The target was the DUF2007 domain-containing protein from Alphaproteobacteria.

Target sequence (residues cited without a prefix): MPLVTLDTLFDPMAAEMMRMRLEAGGIEAVVFDAGIASLIGSGVSGVRVMVLDEDEAAARALLAEL

Starting antibody Fv (heavy chain H: and light chain L:, each numbered sequentially): VH: QVQLQESGPGLVKPSQTLSLTCTVSAYSISSGYRWNWIRQHPGKGLEWIGYIAAGDRTKYNPSLKSRVTISRDTSKNQFSLKLSSVTAADTAVYYCARHVSGSRYYSWGQGTTLTVSS VL: DIQMTQSPSSLSASVGDRVTITCRASQNIYNFFAWYQQKPGKVPKPLIYSASNLQSGVPSRFSGSGSGTDFTLTISSLQPEDVATYFCHQHISSPRTFGAGTKLELK

Modelled complex:
């Protein structure tokens, strides 16, 4: 799997903010709607922030610098 | 500014192993970047060969995987390409390259021409 | 493997023309996509990263658009120094792959 999920968020705006923080730190990220809706039905929907598997460690370190 | 400089023999005979070295300045190859080899055949596009990263983790193009080894020597700040059993099809300009700021783009070396000829 | 199909393979245009080069990925690569410029006798140089962001120092006449599978490089007004071969590139998965290139020449 070339992409890995860093976090699943309920709020799309929070997911986009996380993506922007990653991009500002030089890490490409994609926001993926976990409601790949077709699977769901009436479940919890979430928004996944995903990066390349090669970037996972750097991404987690960047986000941990709070 | 990081600089990458390829060095190698220029000419290799068929069936031999080509060996190229990339010397890196201004940055340590022990950093978290990915250190790539990419080649360009005359009249053809670019072909990614593979990379080496932290922990000596490598990834190789499946089309070359059985013949390629990428390694590094951190004491010399160098990484290297070995490609075995070369044929005329391996004649190309070989570049070393660093992925900059994650995976966004490559910072390229100057390239070195490698000719496979009897 | 993700195949990157560039069109056209070559073109000629006049100074001042709007030039459009396209690249199609064989599967969804989101924005893990870049454009490179290679002038004759030179090494490839990054132009566009993340599909649409101009690399520092690249003139504003260059722009990139698209996401997913269809991507476009546009030169709004061709200049003589834009004579080059342009390559698209995906880096979402291994093997990383490039398009075959588009050779741009002046008329």
């Amino acid at each position: 799997m070339p992409l890995v999920t860093l976090d699943t968020l309920f709020d799309p705006m929070a997911a986009e903010m996380m993506r922007m923080r990653l991009e500002a730190g030089g890490i490409e990220a994609v926001v993926f709607d976990a409601g790949i809706a077709s699977l769901i039905g009436s479940g919890v929907s979430g928004v996944r922030v995903m990066v390349l598997d090669e970037d996972e460690a750097a991404a987690r370190a960047l986000l941990a610098e709070l | 500014q990081v600089q990458l400089q390829e060095s190698g023999p220029g000419l290799v005979k068929p069936s031999q192993t080509l060996s190229l070295t990339c010397t890196v300045s201004a940055y340590s190859i022990s950093s978290g970047y990915r250190w790539n080899w990419i080649r360009q055949h005359p009249g053809k596009g670019l072909e990614w060969i593979g990379y080496i990263a932290a922990g000596d983790r490598t990834k190789y193009n499946p089309s070359l995987k059985s013949r390629v080894t990428i390694s590094r020597d951190t004491s010399k700040n160098q990484f290297s390409l070995k490609l075995s059993s070369v044929t005329a099809a391996d004649t190309a300009v070989y570049y070393c390259a660093r992925h900059v700021s994650g995976s966004r783009y490559y910072s390229w070396g100057q390239g070195t021409t490698l000719t496979v000829s009897s | 493997d993700i195949q990157m199909t560039q069109s056209p393979s070559s073109l000629s245009a006049s100074v001042g023309d709007r030039v459009t080069i396209t690249c199609r990925a064989s599967q969804n690569i989101y924005n893990f996509f870049a454009w490179y410029q290679q002038k004759p006798g030179k090494v490839p140089k990054p132009l566009i990263y993340s599909a649409s962001n101009l690399q520092s120092g690249v003139p504003s006449r260059f722009s990139g658009s698209g996401s997913g599978t269809d991507f476009t490089l546009t030169i709004s007004s061709l200049q003589p120094e834009d004579v080059a071969t342009y390559f698209c590139h995906q880096h979402i998965s291994s093997p990383r792959t490039f398009g075959a290139g588009t050779k741009l020449e002046l008329k």

All structures and binding outcomes were computational predictions, and none was measured.

## Candidate 1

L:F32I, compared with the baseline (the best design so far), produced equivalent predicted binding. L:Phe32 in CDR-L1 had packed against Leu3, Glu28, Val30 and Leu52, whereas the smaller isoleucine reached only Val30. The binder adopted a different pose, which may have offset the loss. The swap was not kept.

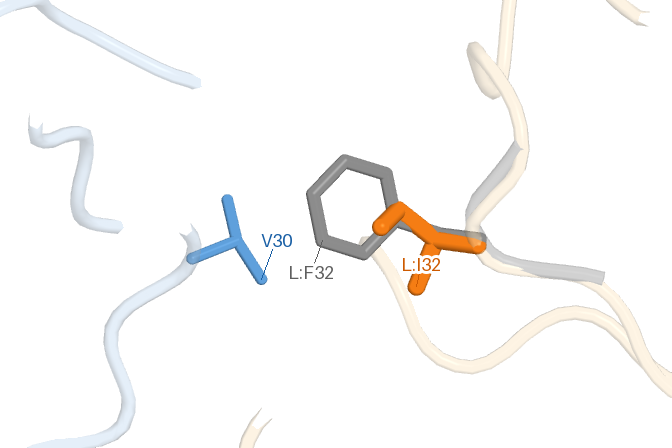
L:F32I is shown with Val30, with the old side chain gray, the new one orange and the target blue. In every panel, a dashed line is a polar contact in that particular model; the description keeps to bonds found in a majority of the models.

## Candidate 2

The predicted effect of H:Y51F was neutral for binding. Removing the hydroxyl from this CDR-H2 residue eliminated a hydrogen bond to Glu54, which the ring then only grazed. Elsewhere, L:Ile92 gained contact with Leu52 and H:Arg104 left Gly26. The hydrogen bond appeared dispensable, and the baseline stood.

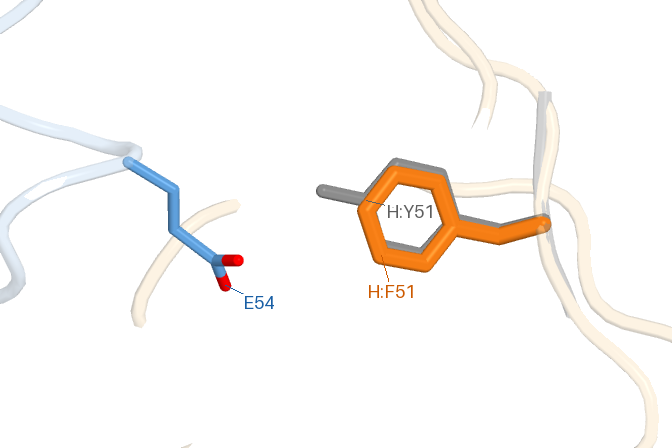
H:Y51F is shown with Glu54.

## Candidate 3

The L:F32Y variant was predicted to bind about as well as the baseline. Tyrosine preserved the ring's packing on Leu3, Glu28 and Val30 but lost Leu52. As the pose shifted, H:Arg34 gained a salt bridge to Glu28, while H:Arg104 lost its hold on Gly26 and the Glu23 backbone. These changes seemed to cancel, and phenylalanine stayed.

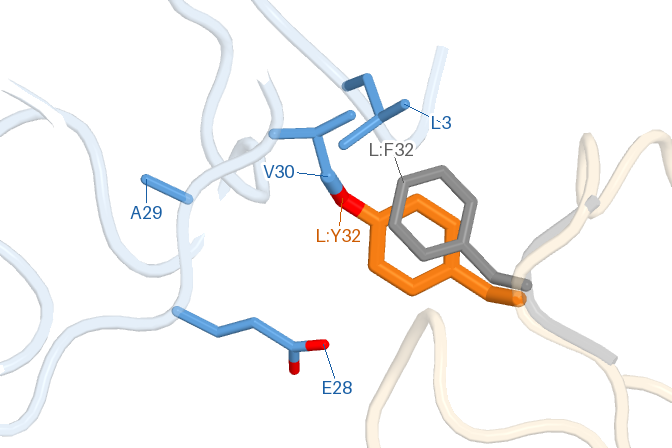
L:F32Y is shown with Leu3, Glu28, Ala29 and Val30.

## Candidate 4

H:S103G left predicted binding essentially unchanged. The CDR-H3 serine had hydrogen-bonded to Asp55, while glycine merely brushed Glu28. In the shifted pose, new salt bridges from H:Arg57 to Asp55 and from H:Arg34 to Glu28 may have compensated. The swap was dropped.

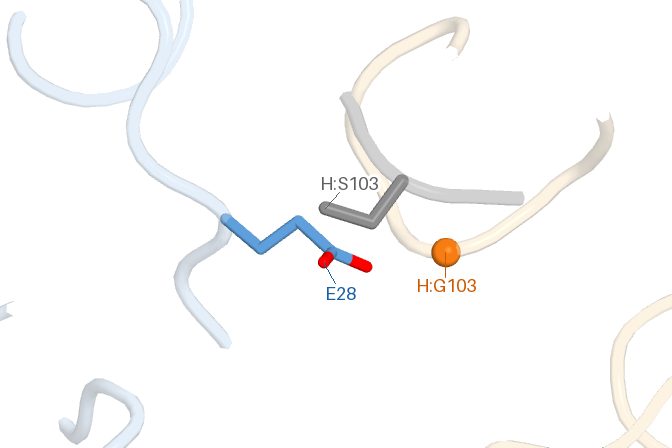
H:S103G is shown with Glu28.

## Candidate 5

For H:Y51G + L:Y30R, the predicted effect on binding was unfavorable. H:Tyr51 had bonded to Glu54, and L:Tyr30 in CDR-L1 had covered the strand residues Leu3, Val30 and Phe32. No reliable pose emerged without them. Arginine plausibly suited that nonpolar patch poorly, but neither swap was tested alone, and both were discarded.

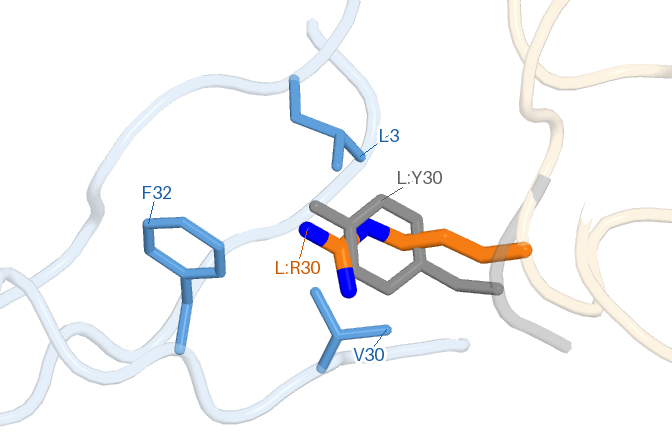
L:Y30R is shown with Leu3, Val30 and Phe32.

## Candidate 6

The H:Y51R + L:I92E variant was predicted to bind less well and was set aside. It replaced the tyrosine bonded to Glu54 and put a charge in CDR-L3, where L:Ile92 had rested on Leu3. The complex could not be modelled confidently. Glutamate beside leucine was a plausible liability, though inseparable from the heavy-chain swap.

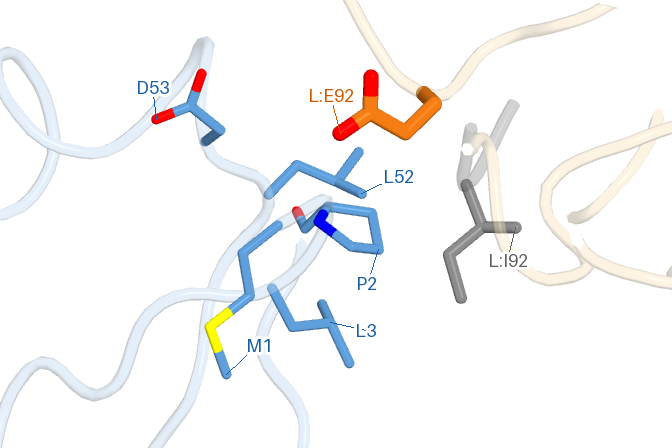
L:I92E is shown with Met1, Pro2, Leu3, Leu52 and Asp53.

## Candidate 7

L:I92K produced looser predicted binding than the baseline, again without a dependable pose. This single swap suggested that the site against Leu3 preferred a branched hydrocarbon to a flexible, charged side chain. Isoleucine was retained.

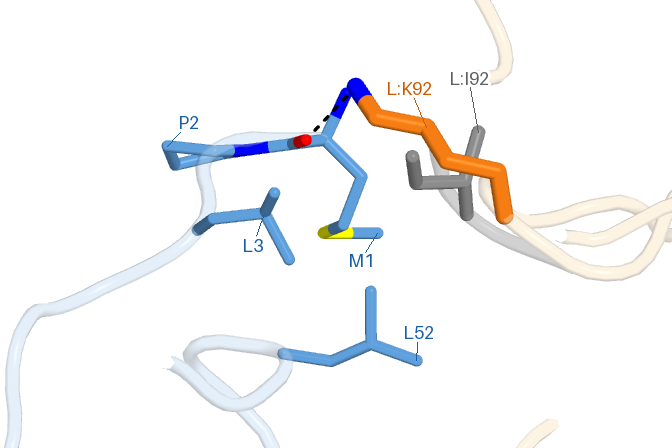
L:I92K is shown with Met1, Pro2, Leu3 and Leu52.

## Candidate 8

The computed effect of H:Y51R + H:R104P was unfavorable for binding, and the pose was uncertain. H:Arg104 in CDR-H3 had engaged both the carboxylate and backbone of Glu23 and packed on Gly26 and Glu28. Proline could supply neither charge nor hydrogen-bond donors, but the loss of H:Tyr51 might also have mattered. Neither swap was kept.

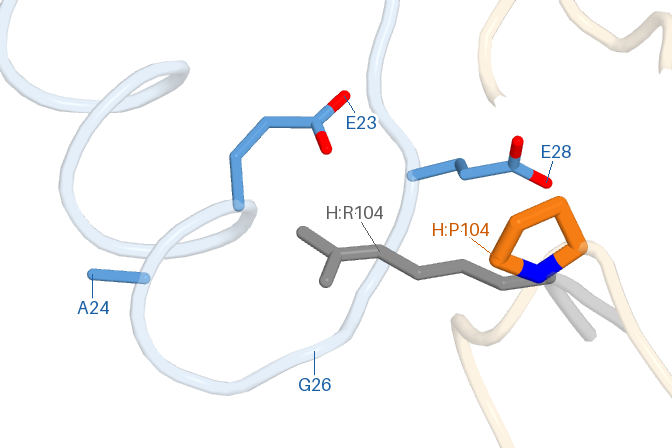
H:R104P is shown with Glu23, Ala24, Gly26 and Glu28.

## Candidate 9

The H:R34K variant was predicted to bind far better and became the baseline. The CDR-H1 arginine had formed a salt bridge with Asp55 but met Glu54 only through packing and a backbone hydrogen bond. Lysine formed salt bridges with both helical residues, perhaps because its compact ammonium group fitted the acidic pair better.

The pose also shifted. H:Arg57 engaged Asp55 and the Glu54 backbone, and H:Ser101 bonded to the Glu23 backbone. H:Arg104 lost its contacts with that backbone and Gly26, and L:Tyr30 left Val30.

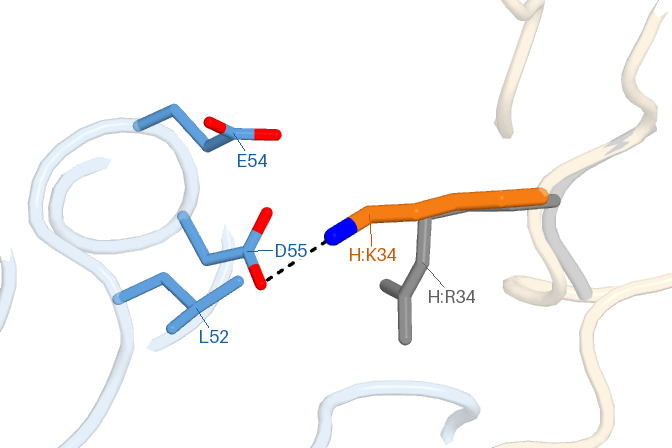
H:R34K is shown with Leu52, Glu54 and Asp55.

## Candidate 10

L:I92S produced much looser predicted binding than the new baseline and was discarded. Isoleucine had packed on Pro2 and Leu3, while serine made only glancing contact with Pro2 and Leu52. A small polar residue probably left this hydrophobic site underfilled.

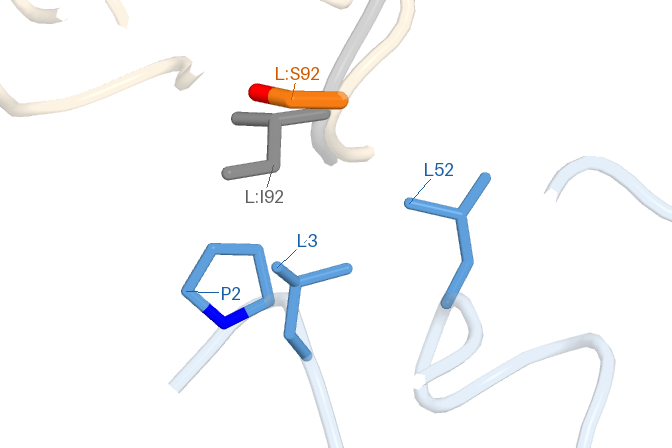
L:I92S is shown with Pro2, Leu3 and Leu52.

## Candidate 11

For L:I92P, the predicted effect on binding was strongly unfavorable. Proline packed on Met1 and Leu52 instead of Pro2 and Leu3. The pose moved, costing hydrogen bonds from H:Arg57 to the Glu54 backbone and from H:Ser101 to Glu23. Nonpolar character alone seemed insufficient without isoleucine's shape or backbone freedom, and the baseline stood.

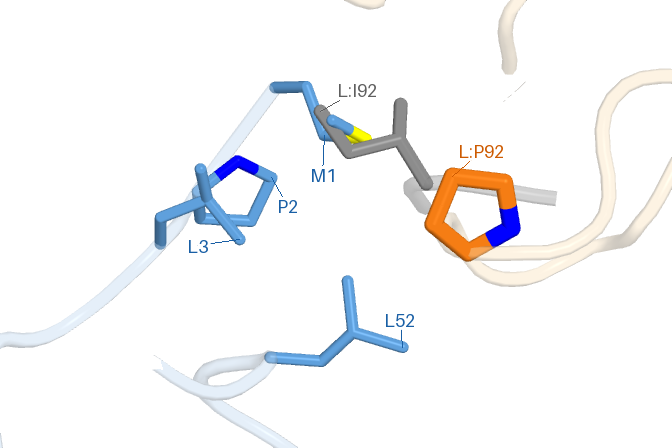
L:I92P is shown with Met1, Pro2, Leu3 and Leu52.

## Candidate 12

The H:H99F variant was predicted to bind better and was carried forward. The CDR-H3 histidine had scarcely reached Glu28, whereas phenylalanine packed against this loop residue. The larger ring probably filled space along the glutamate's aliphatic portion.

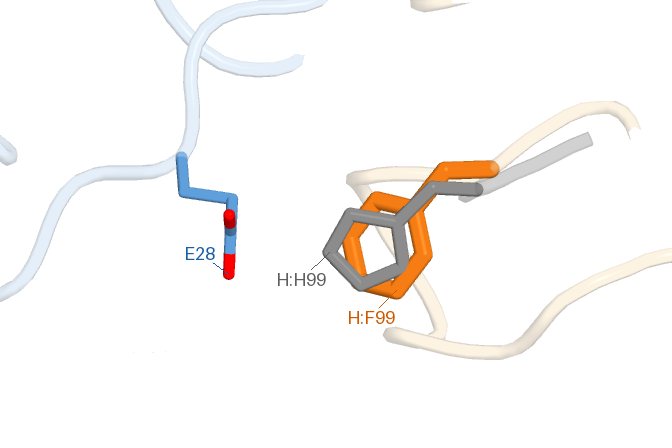
H:H99F is shown with Glu28.

## Candidate 13

L:Q55A produced predicted binding equivalent to the baseline and was not adopted. Neither glutamine nor alanine at this CDR-L2 position contacted the target consistently, which likely explained the tolerance.

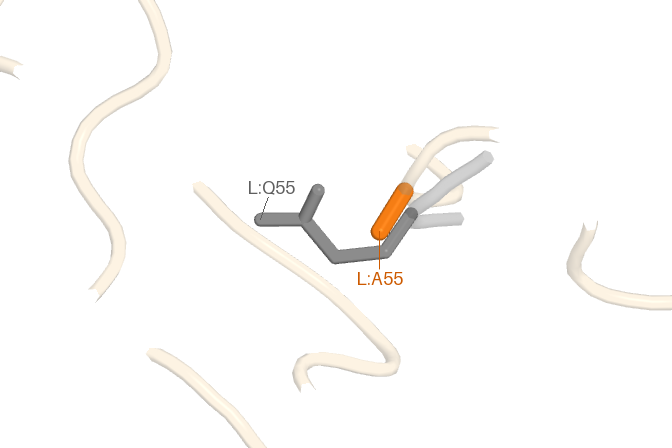
L:Q55A is shown, with no target residue near enough to draw.

## Candidate 14

The computed effect of H:S31G was neutral for binding. This CDR-H1 position made no persistent target contact before or after. H:Ser101 and the H:Gly102 backbone lost hydrogen bonds to Glu23, suggesting that those bonds contributed little. The baseline was unchanged.

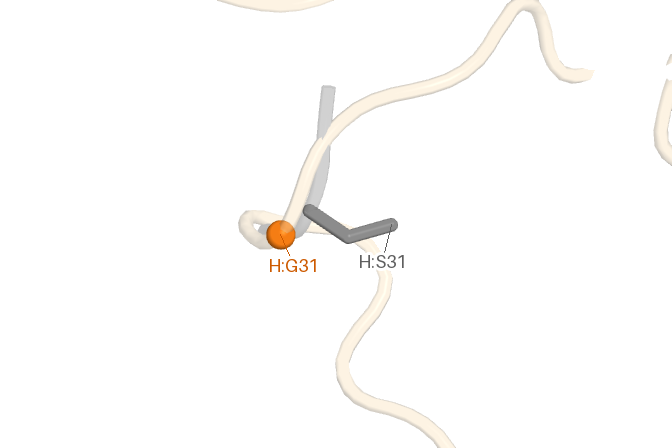
H:S31G is shown, with no target residue within drawing range.

## Candidate 15

The H:S101A + H:Y105T variant, altered twice in CDR-H3, was predicted to bind better and became the baseline. H:Ser101 had hydrogen-bonded to the side chain and backbone of Glu23 and packed on Gly26 and Glu28. Alanine instead packed on Glu23, Gly26 and Ile27. Neither residue at H:105 touched the target steadily.

H:Gly102 and H:Arg104 also lost their polar links to Glu23, and H:Arg104 lost a bond to the Ala29 backbone. Close nonpolar packing may have outweighed these losses, or threonine may have acted on loop shape, so neither swap could be credited alone.

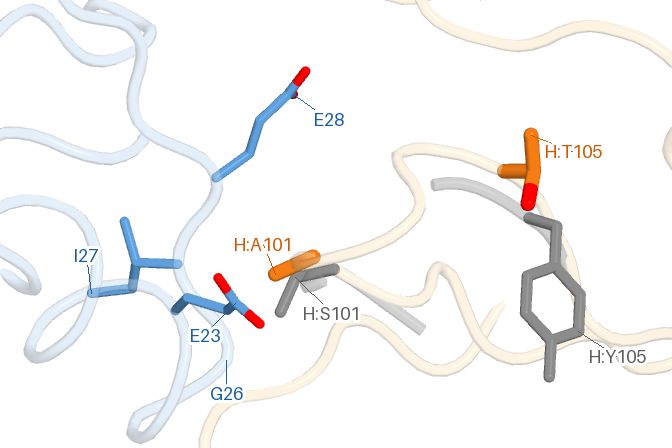
H:S101A + H:Y105T is shown with Glu23, Gly26, Ile27 and Glu28.

## Candidate 16

H:G32P produced about the same predicted binding as the baseline. The CDR-H1 glycine had made a backbone-to-backbone hydrogen bond with Gly25, and proline, which has no amide hydrogen, packed there instead. H:Ala101 traded Glu23 for Glu28, while H:Tyr33 and H:Arg104 lost some packing. The exchange appeared even, and glycine stayed.

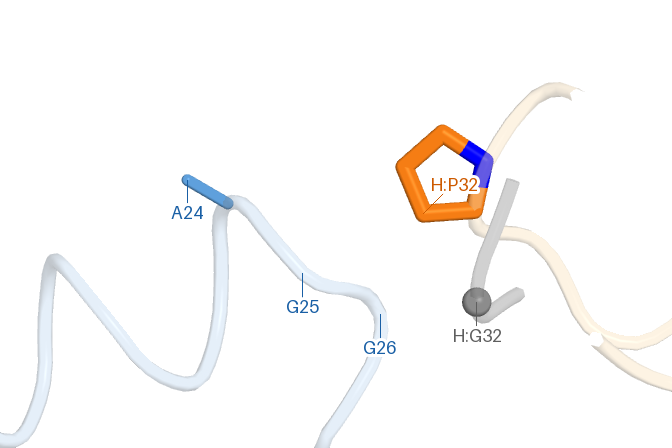
H:G32P is shown with Ala24, Gly25 and Gly26.

## Candidate 17

For H:K59N, the predicted effect on binding was neutral. The CDR-H2 lysine had packed on Glu54 without a salt bridge, and the shorter asparagine hardly reached it. The contact seemed peripheral, and the swap was not kept.

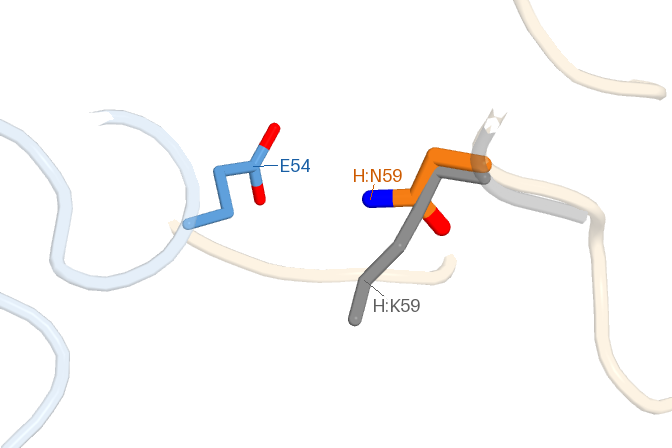
H:K59N is shown with Glu54.

## Final design and target preferences

The best design was candidate 15, carrying H:R34K + H:H99F + H:S101A + H:Y105T. It had a confidently modelled interface and was predicted to bind far better than the starting antibody.

Final sequence: VH: QVQLQESGPGLVKPSQTLSLTCTVSAYSISSGYKWNWIRQHPGKGLEWIGYIAAGDRTKYNPSLKSRVTISRDTSKNQFSLKLSSVTAADTAVYYCARFVAGSRTYSWGQGTTLTVSS VL: DIQMTQSPSSLSASVGDRVTITCRASQNIYNFFAWYQQKPGKVPKPLIYSASNLQSGVPSRFSGSGSGTDFTLTISSLQPEDVATYFCHQHISSPRTFGAGTKLELK

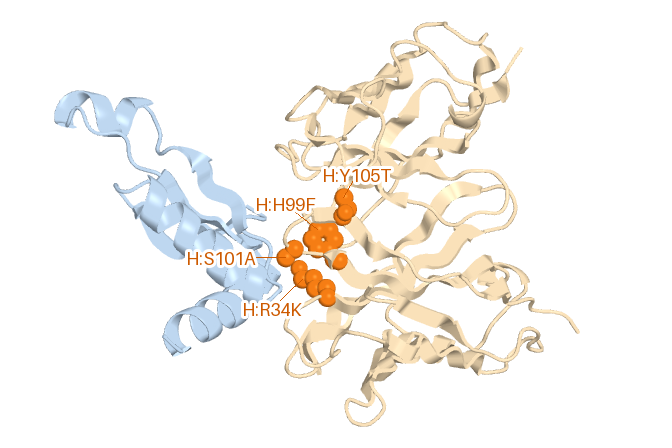
The final complex is shown with the target pale blue, the binder pale orange and the changed side chains as orange spheres.

The predictions favored positive charge at the acidic pair Glu54 and Asp55. Lysine at H:34 bridged both, supported by H:Arg57 and L:Arg96 and by hydrogen bonds from H:Tyr51 and L:Ser94. Around Glu28, they favored phenylalanine at H:99, alongside a salt bridge from H:Arg104 and a hydrogen bond from L:His91. Alanine at H:101, paired with threonine at H:105, suited the stretch from Glu23 to Ile27, where polar bonds to Glu23 appeared expendable.

On the nonpolar face, the predictions favored isoleucine at L:92 against Pro2 and Leu3. The rings of L:Tyr30 and L:Phe32 covered Leu3, Val30, Phe32 and Leu52 between them, although L:32 also tolerated isoleucine or tyrosine. The clearest choices to avoid were lysine, serine and proline at L:92. Glycine or arginine at H:51, arginine at L:30, glutamate at L:92 and proline at H:104 were disfavored only in pairs, so their individual costs remained unresolved.